Mutating a minibinder against a Bacillaceae single-stranded DNA-binding protein

The target was a single-stranded DNA-binding protein from Bacillaceae.

Target sequence: MLEQNGFNKTFQRNLICGYLAKDPDLKFLPDGKAVCNFGLVVNRGNGKGADYIPSVAWESKARAIADNCVKGSLIMIEGNIRSSKFKDSEDRDQFQLQFEVAGGNGLLIFMNNKKDISNSNESEGDSN

Starting binder: SREAYERAERAKRQARRDFDRAVRRARGSVKVVRLGPDDYIVITDNEDVNEAFFRLSLARIAVEFEAAQ

Predicted structure:
């Protein structure tokens, strides 16, 4: 059992599964950190329509998404919803939400349009 | 409560064992990169691995919920 000083009374835990809306956009920051911006499309079950979830992943998860996914790939991500405020071209306050894949959380890529596993050489023998 | 946390931790350990077993049984149809104790990248079309990973993700979230109480 772990005791922690100063419990946070608020929290979020988010798990979504959806299709990539377009090919992943992999970029590198000046310090070499990988970032992948992508969008997930999540259908509304028996209702009409779908939700578009702007998302971002970092480092190994960014590379995994970019290397193994294309438009239409199915993935499951865990992370945090982050908000930001900005001004539009008319100097009006705007509000934006983005799903940030969190460090230490799992990433599952479904291989329904399977890329050759030999390309990545990420070993299935990597066990604990 | 402490008891709920301990139950969640035991469930997570079992879910992890189930996941490891599913991965071993799937062999070459699964690619797993472990970035840390609870941090995986899983690439597969194997349904047993998919289910085991999903259950492990839920178990981890339950532990985090209990830790926040």
């Amino acid at each position: 059992m772990l005791e922690q000083n100063g419990f946070n009374k608020t929290f979020q835990r988010n798990l979504i599964c959806g299709y990539l809306a377009k090919d992943p956009d992999l970029k590198f920051l000046p310090d070499g950190k990988a970032v992948c911006n992508f969008g997930l499309v999540v259908n509304r079950g028996n209702g009409k329509g779908a939700d578009y979830i702007p998302s971002v992943a970092w480092e190994s998860k960014a590379r995994a998404i970019a290397d193994n996914c294309v438009k239409g790939s199915l993935i499951m991500i865990e992370g945090n919803i982050r908000s930001s405020k900005f001004k539009d071209s008319e100097d009006r306050d705007q509000f934006q939400l983005q799903f940030e894949v969190a460090g230490g959380n799992g990433l599952l890529i479904f291989m329904n349009n399977k890329k050759d596993i030999s390309n990545s050489n990420e070993s299935e023998g990597d066990s604990n | 409560s402490r008891e709920a946390y301990e139950r969640a931790e035991r469930a997570k350990r079992q879910a992890r064992r189930d996941f490891d077993r599913a991965v071993r049984r799937a062999r070459g149809s699964v690619k797993v990169v472990r970035l840390g104790p609870d941090d995986y990248i899983v690439i597969t079309d194997n349904e047993d691995v998919n289910e085991a990973f999903f259950r492990l993700s839920l178990a981890r979230i339950a532990v985090e919920f209990e830790a926040a109480q």

Every structure and binding outcome described here was predicted by computation, and none was measured in an assay.

1. The first mutant had methionine in place of Tyr5 and valine in place of Tyr40. Tyr5, in the binder's first helix, had no lasting target contact, while Tyr40, in its second strand, paired backbones with the target's Leu107. The mutant scored about level with the starting design, which remained the reference. Met5 found no steady partner, and Val40 only grazed the target, so neither tyrosine seemed essential in this setting.

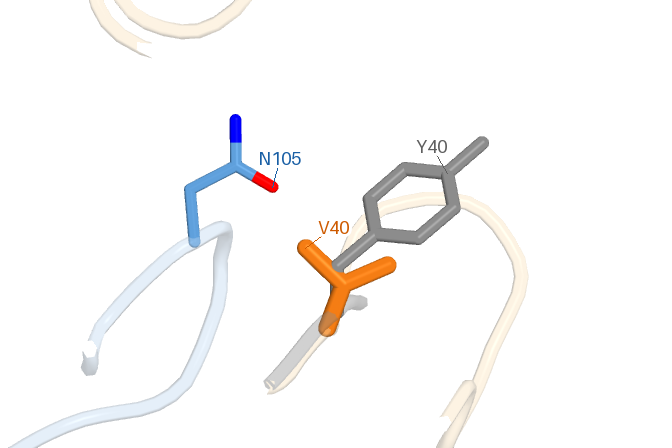
Valine (orange) in place of Tyr40 (gray) near the target's Asn105 (blue), with the old binder laid onto the new pose. Only one of the repeated predictions is pictured each time, with dashes for its possible hydrogen bonds; the description keeps to bonds found in a majority of the models.

2. Leucine went in place of both Ile43 and Arg60. Ile43, in the second strand, lay against the target's Asn68, Ile109 and Met111; Arg60, in the second helix, formed a salt bridge with target Glu78 and a hydrogen bond to Asn105. The pair scored below the reference. No reliable pose emerged, leaving the cause open.

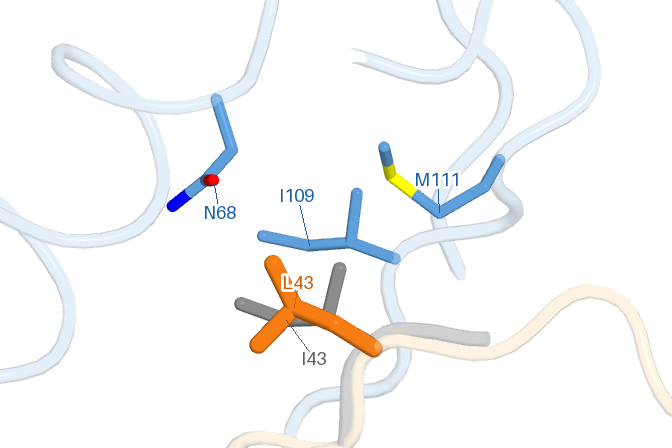
Leucine in place of Ile43, laid onto the earlier pose beside target Asn68, Ile109 and Met111.

3. Next came isoleucine in place of Glu64, a second-helix residue that leaned on the target's Arg13 and formed a salt bridge with it. This scored above the reference and replaced it. Ile64 still packed against Arg13, and binder Ser57 gained contact with target Leu15. Covering the arginine's aliphatic stem may have been worth more than the ion pair, for which water competes.

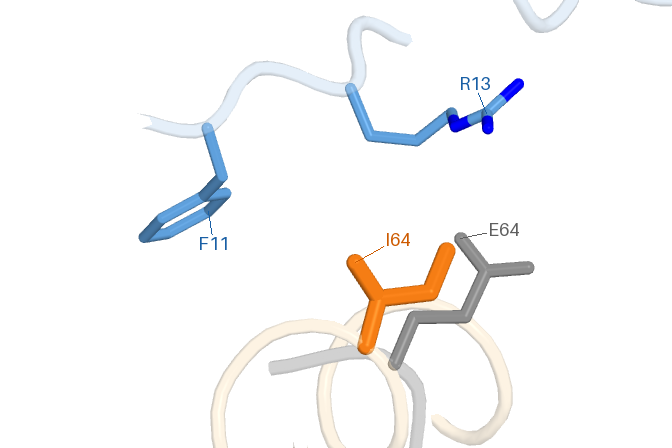
Isoleucine in place of Glu64, with target Phe11 and Arg13.

4. One position along, arginine was put in place of Phe65, which rested on the target's Phe11. The mutant scored above the reference and was carried forward. Arg65 kept that contact, and binder Asp39 and Phe53 reached target Gly103 and Asn105, respectively, although binder Tyr40 lost its backbone pairing. Arginine can make a cation–π interaction with an aromatic ring, which might explain the gain.

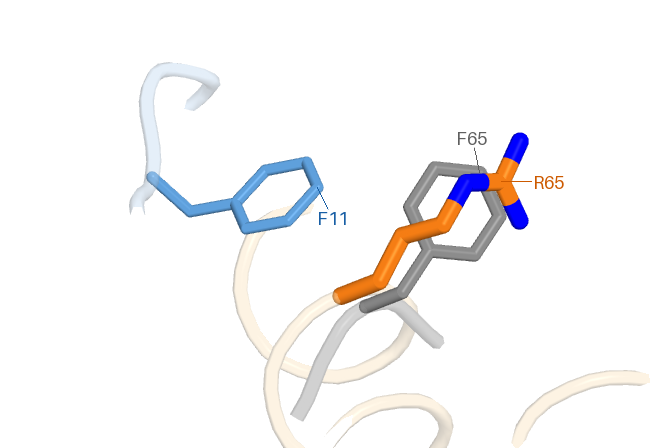
Arginine in place of Phe65, with target Phe11.

5. Asparagine went in place of Ile41, a second-strand residue nestled among the target's Ser60, Lys61, Ala64 and Leu107. It scored far below the reference. Asn41 kept these neighbours and even hydrogen-bonded to Ser60 and Lys61, but those bonds probably could not repay the cost of burying an amide where a hydrophobic group had been.

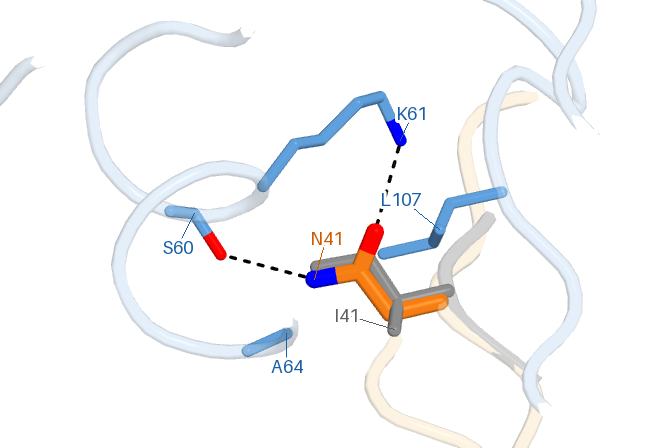
Asparagine in place of Ile41, with target Ser60, Lys61, Ala64 and Leu107.

6. In the second helix, serine was put in place of Asn50, which touched the target's Phe110. Scoring above the reference, this mutant took over that role. Ser50 still met Phe110, while binder Phe53 lost target Leu107 and binder Arg60 lost a hydrogen bond to target Gly104. A smaller side chain may sit more easily against the ring, but the contacts did not explain the improvement.

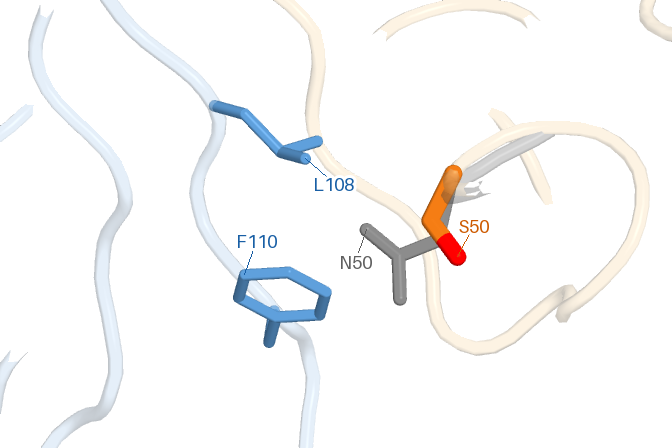
Serine in place of Asn50, with target Leu108 and Phe110.

7. Alanine went in place of Phe53, whose ring reached from the second helix to the target's Met76, Asn105 and Leu108. The result scored far below the reference. Ala53 held no stable contact, and binder Asp39, Ile41 and Leu56 also lost some packing. Removing the ring probably uncovered a hydrophobic patch and loosened the surrounding interface.

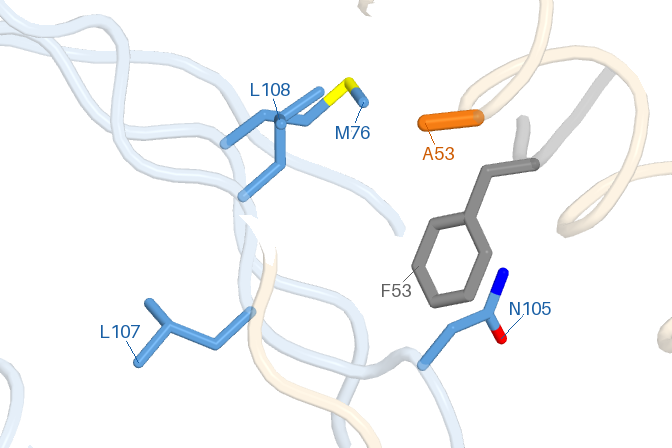
Alanine in place of Phe53, with target Met76, Asn105, Leu107 and Leu108.

8. Histidine was tried in place of Asp39, in the second strand. The aspartate formed a salt bridge with the target's Lys61, lay against Gly103 and Gly104, and hydrogen-bonded to the Gly104 backbone. This mutant scored far below the reference and could not be placed with confidence. Lost charge, extra bulk against the glycine loop, or both could have been responsible.

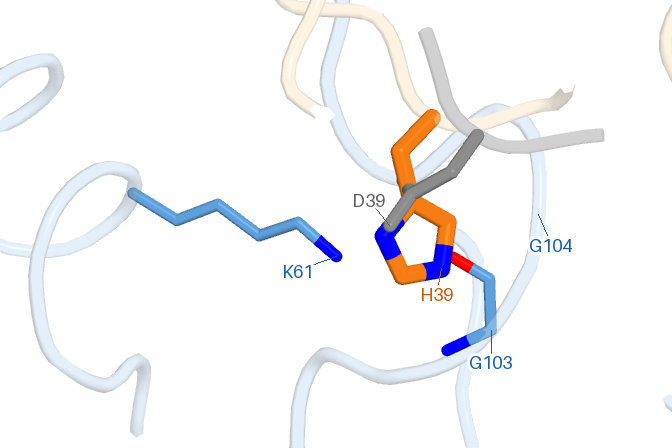
Histidine in place of Asp39, with target Lys61, Gly103 and Gly104.

9. This mutant combined alanine in place of Val30 with lysine in place of Arg60. Val30, in the first strand, had no persistent target contact. Arg60 paired with target Glu78 and touched Gly104 and Asn105, but also sat near the target's positively charged Arg13. The mutant scored above the reference, and both mutations were kept. Ala30 made no steady contact either. Lys60 retained the salt bridge, packed against Glu78 and hydrogen-bonded to the Gly104 backbone, without the close approach to Arg13. Binder Tyr40 regained its backbone pairing, touched target Gly106 and hydrogen-bonded to Glu78, though some other contacts with the target's Gly104 and Asn105 disappeared. Less repulsion and a better fit around Glu78 were plausible causes, but neither mutation was tested alone.

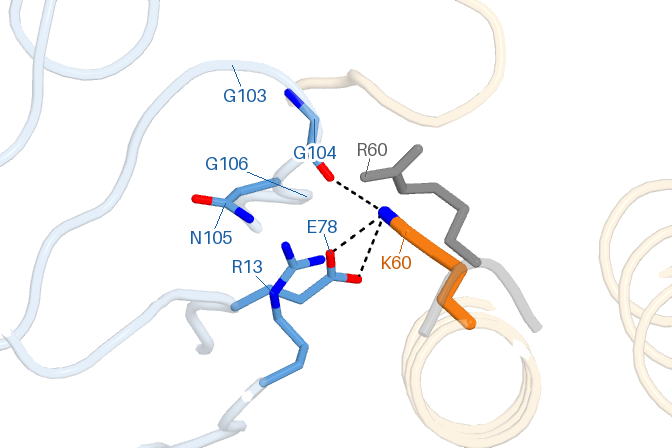
Lysine in place of Arg60, with target Arg13, Glu78 and Gly103 through Gly106.

10. Arginine went in place of Tyr40, which now engaged the target's Glu78, Gly106 and Leu107. It scored far below the reference. Arg40 made no salt bridge with Glu78 and had only a backbone hydrogen bond to target Gly104. The tyrosine, replaceable in the starting design, had apparently come to matter once it reached Glu78.

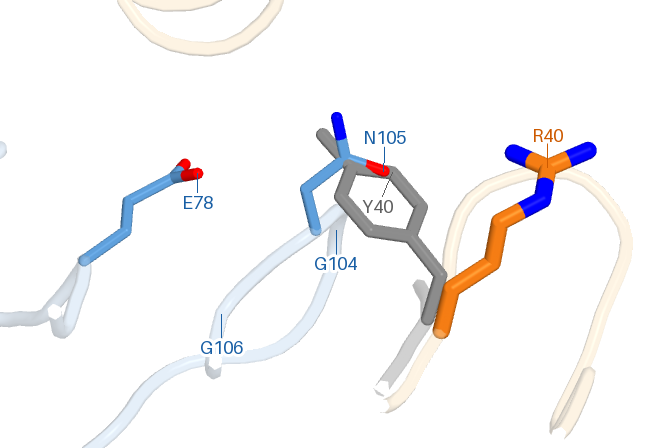
Arginine in place of Tyr40, with target Glu78, Gly104, Asn105 and Gly106.

11. Leucine was put in place of Arg65, which lay on the target's Phe11. The mutant scored far below the reference. Leu65 still touched the ring, but binder Tyr40 lost target Glu78 and Gly106, and binder Lys60 stopped packing against Glu78. Since phenylalanine and leucine both trailed arginine, hydrophobic contact alone seemed insufficient here.

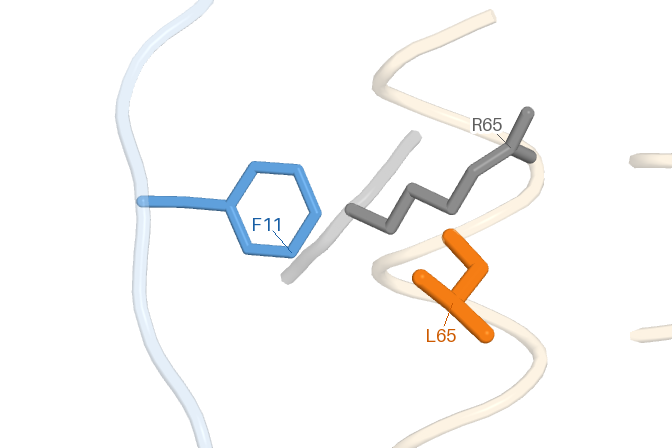
Leucine in place of Arg65, with target Phe11.

12. Asparagine in place of Asp39, the partner of the target's Lys61, Gly103 and Gly104, scored below the reference. Asn39 still touched Gly104 but offered Lys61 a hydrogen bond instead of a salt bridge, and binder Lys60 lost its packing against target Glu78. Because the amide is nearly the same shape as the acid, charge probably mattered, and histidine's larger drop suggested that size did too.

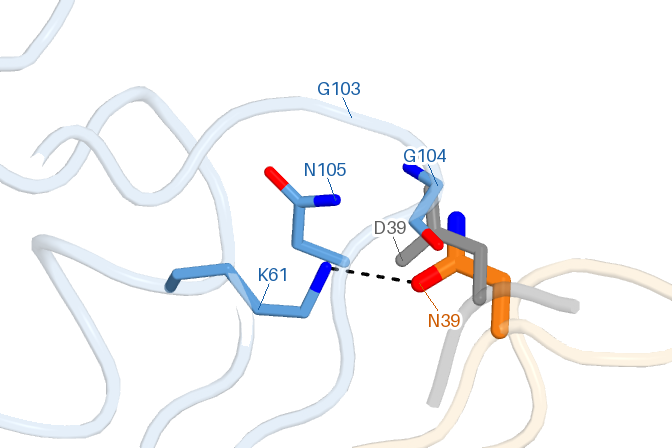
Asparagine in place of Asp39, with target Lys61, Gly103, Gly104 and Asn105.

13. Methionine in place of Val42 came with asparagine in place of Ser57. Val42, in the second strand, paired backbones with the target's Leu107 and Ile109 and touched Leu108. Ser57, in the second helix, met target Leu15 and hydrogen-bonded to Glu78. Together they scored far below the reference, and the pose was uncertain. Either larger side chain might have crowded the interface.

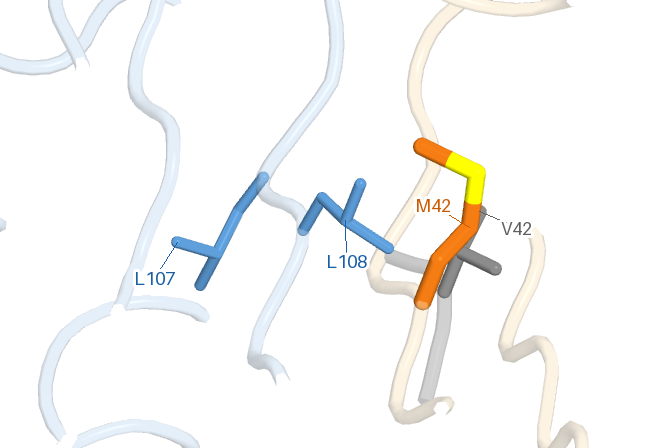
Methionine in place of Val42, with target Leu107 and Leu108.

14. Valine went in place of Phe53, and glutamate in place of Ile64. Phe53 covered the target's Met76 and Gly106 through Leu108, while Ile64 touched its Phe11 and Arg13. This combination scored far below the reference. Val53 reached only Leu108, and Glu64 traded packing for the old Arg13 salt bridge. Both likely contributed, given the earlier single mutations at these positions.

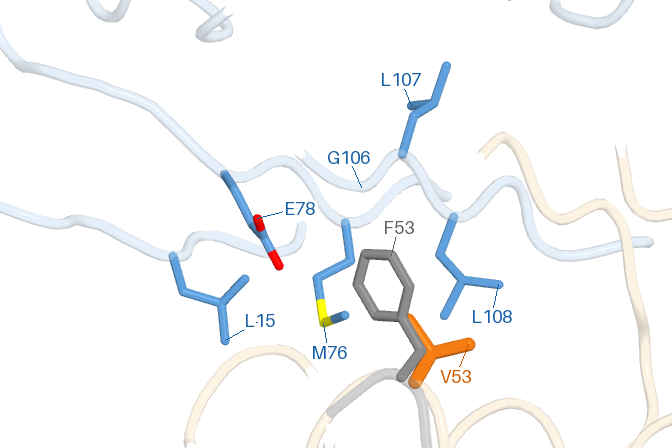
Valine in place of Phe53, with target Leu15, Met76, Glu78 and Gly106 through Leu108.

15. Serine in place of Thr44 was paired with tyrosine in place of Ile61. Thr44, in the second strand, made backbone hydrogen bonds with the target's Ile109 and Met111; Ile61, in the second helix, leaned on target Arg13. The mutant scored far below the reference. Ser44 kept the pairing and Tyr61 added target Phe11, but target Glu78 lost its hydrogen bond from binder Tyr40 and its packing with binder Lys60. The bulky ring may have shifted the helix, or serine may have supported the strand less well.

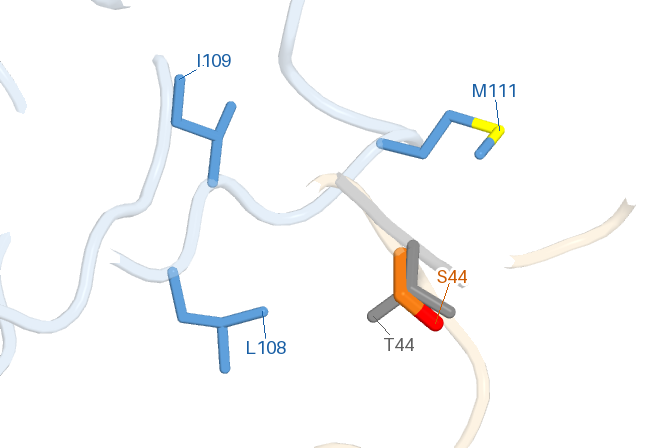
Serine in place of Thr44, with target Leu108, Ile109 and Met111.

16. Leucine was tried alone in place of Ile43, which contacted the target's Asn68, Ile109 and Met111. It scored about the same as the reference and was not retained. Leu43 gave up Ile109, while binder Thr44 picked up target Leu108. This tolerance pointed to the loss of Arg60 as the second mutant's problem, although the background had since changed.

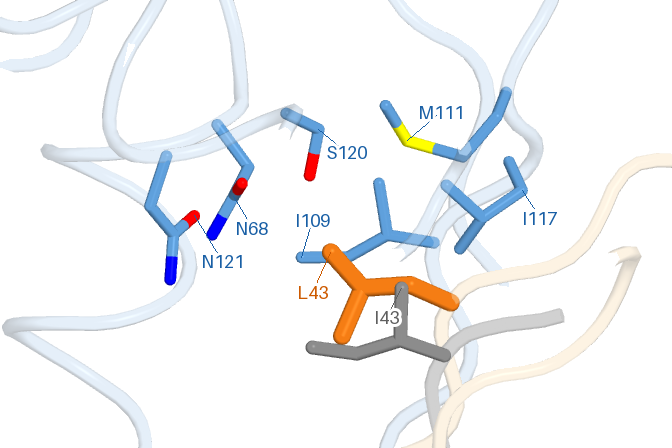
Leucine in place of Ile43, with target residues including Asn68, Ile109 and Met111.

17. Phenylalanine went in place of Tyr40, and leucine in place of Ala68. Tyr40 engaged the target's Glu78, Gly106 and Leu107, and Ala68, near the end of the second helix, touched target Phe11. The pair scored far below the reference. Leu68 added target Asn8, whereas Phe40 kept only its backbone pairing, and binder Asp39 and Lys60 lost some packing. The missing hydroxyl was a likely cause, but an effect of Leu68 could not be excluded.

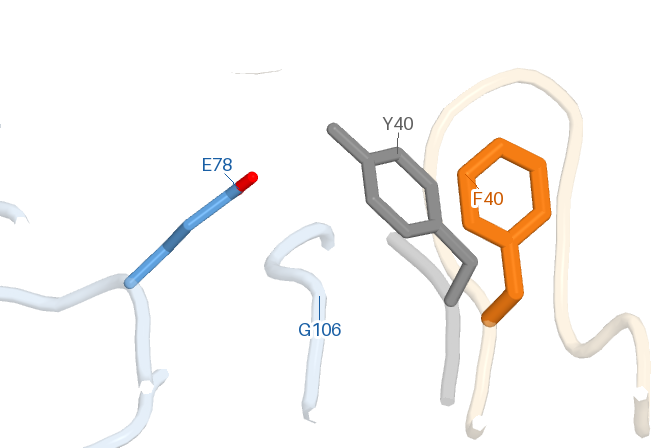
Phenylalanine in place of Tyr40, with target Glu78 and Gly106.

The best design was the ninth mutant, carrying Ala30, Ser50, Lys60, Ile64 and Arg65. It scored far above the starting binder, and its interface was predicted with confidence.

Final binder: SREAYERAERAKRQARRDFDRAVRRARGSAKVVRLGPDDYIVITDNEDVSEAFFRLSLAKIAVIREAAQ

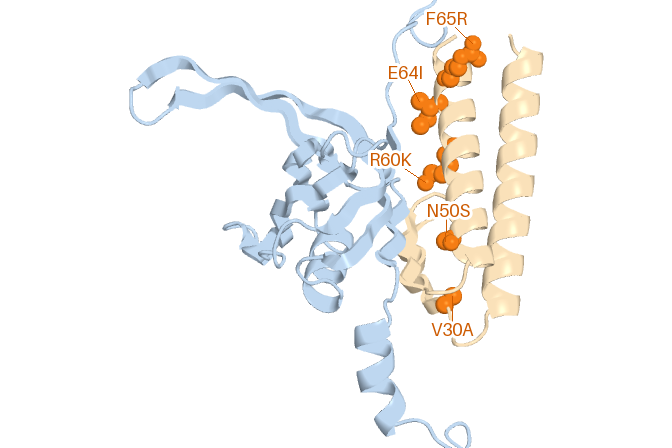
The final complex, with the target pale blue, the binder pale orange and the side chains that differ from the start as orange spheres.

For this target, the predictions favored a binder strand paired with the target's backbone from Leu107 to Met111. Along that strand they preferred a compact acid at position 39 for target Lys61, tyrosine at 40 within reach of target Glu78, and a hydrophobic side chain at 41. Position 43 accepted isoleucine or leucine. Binder Val42 and Thr44 completed the pairing, though they, like Ser57 and Ile61, were changed only in double mutants.

On the binder's second helix, the predictions favored serine at 50, phenylalanine at 53 over target Met76 and Leu108, and probably lysine at 60 beside target Glu78. Isoleucine at 64 and arginine at 65 suited the target's loop bearing Phe11 and Arg13. The changes to avoid were neutralizing position 39, making 41 polar, shrinking 53 and putting a purely hydrophobic residue at 65. Disturbed contacts around target Glu78 also recurred among mutants with poorer predicted binding.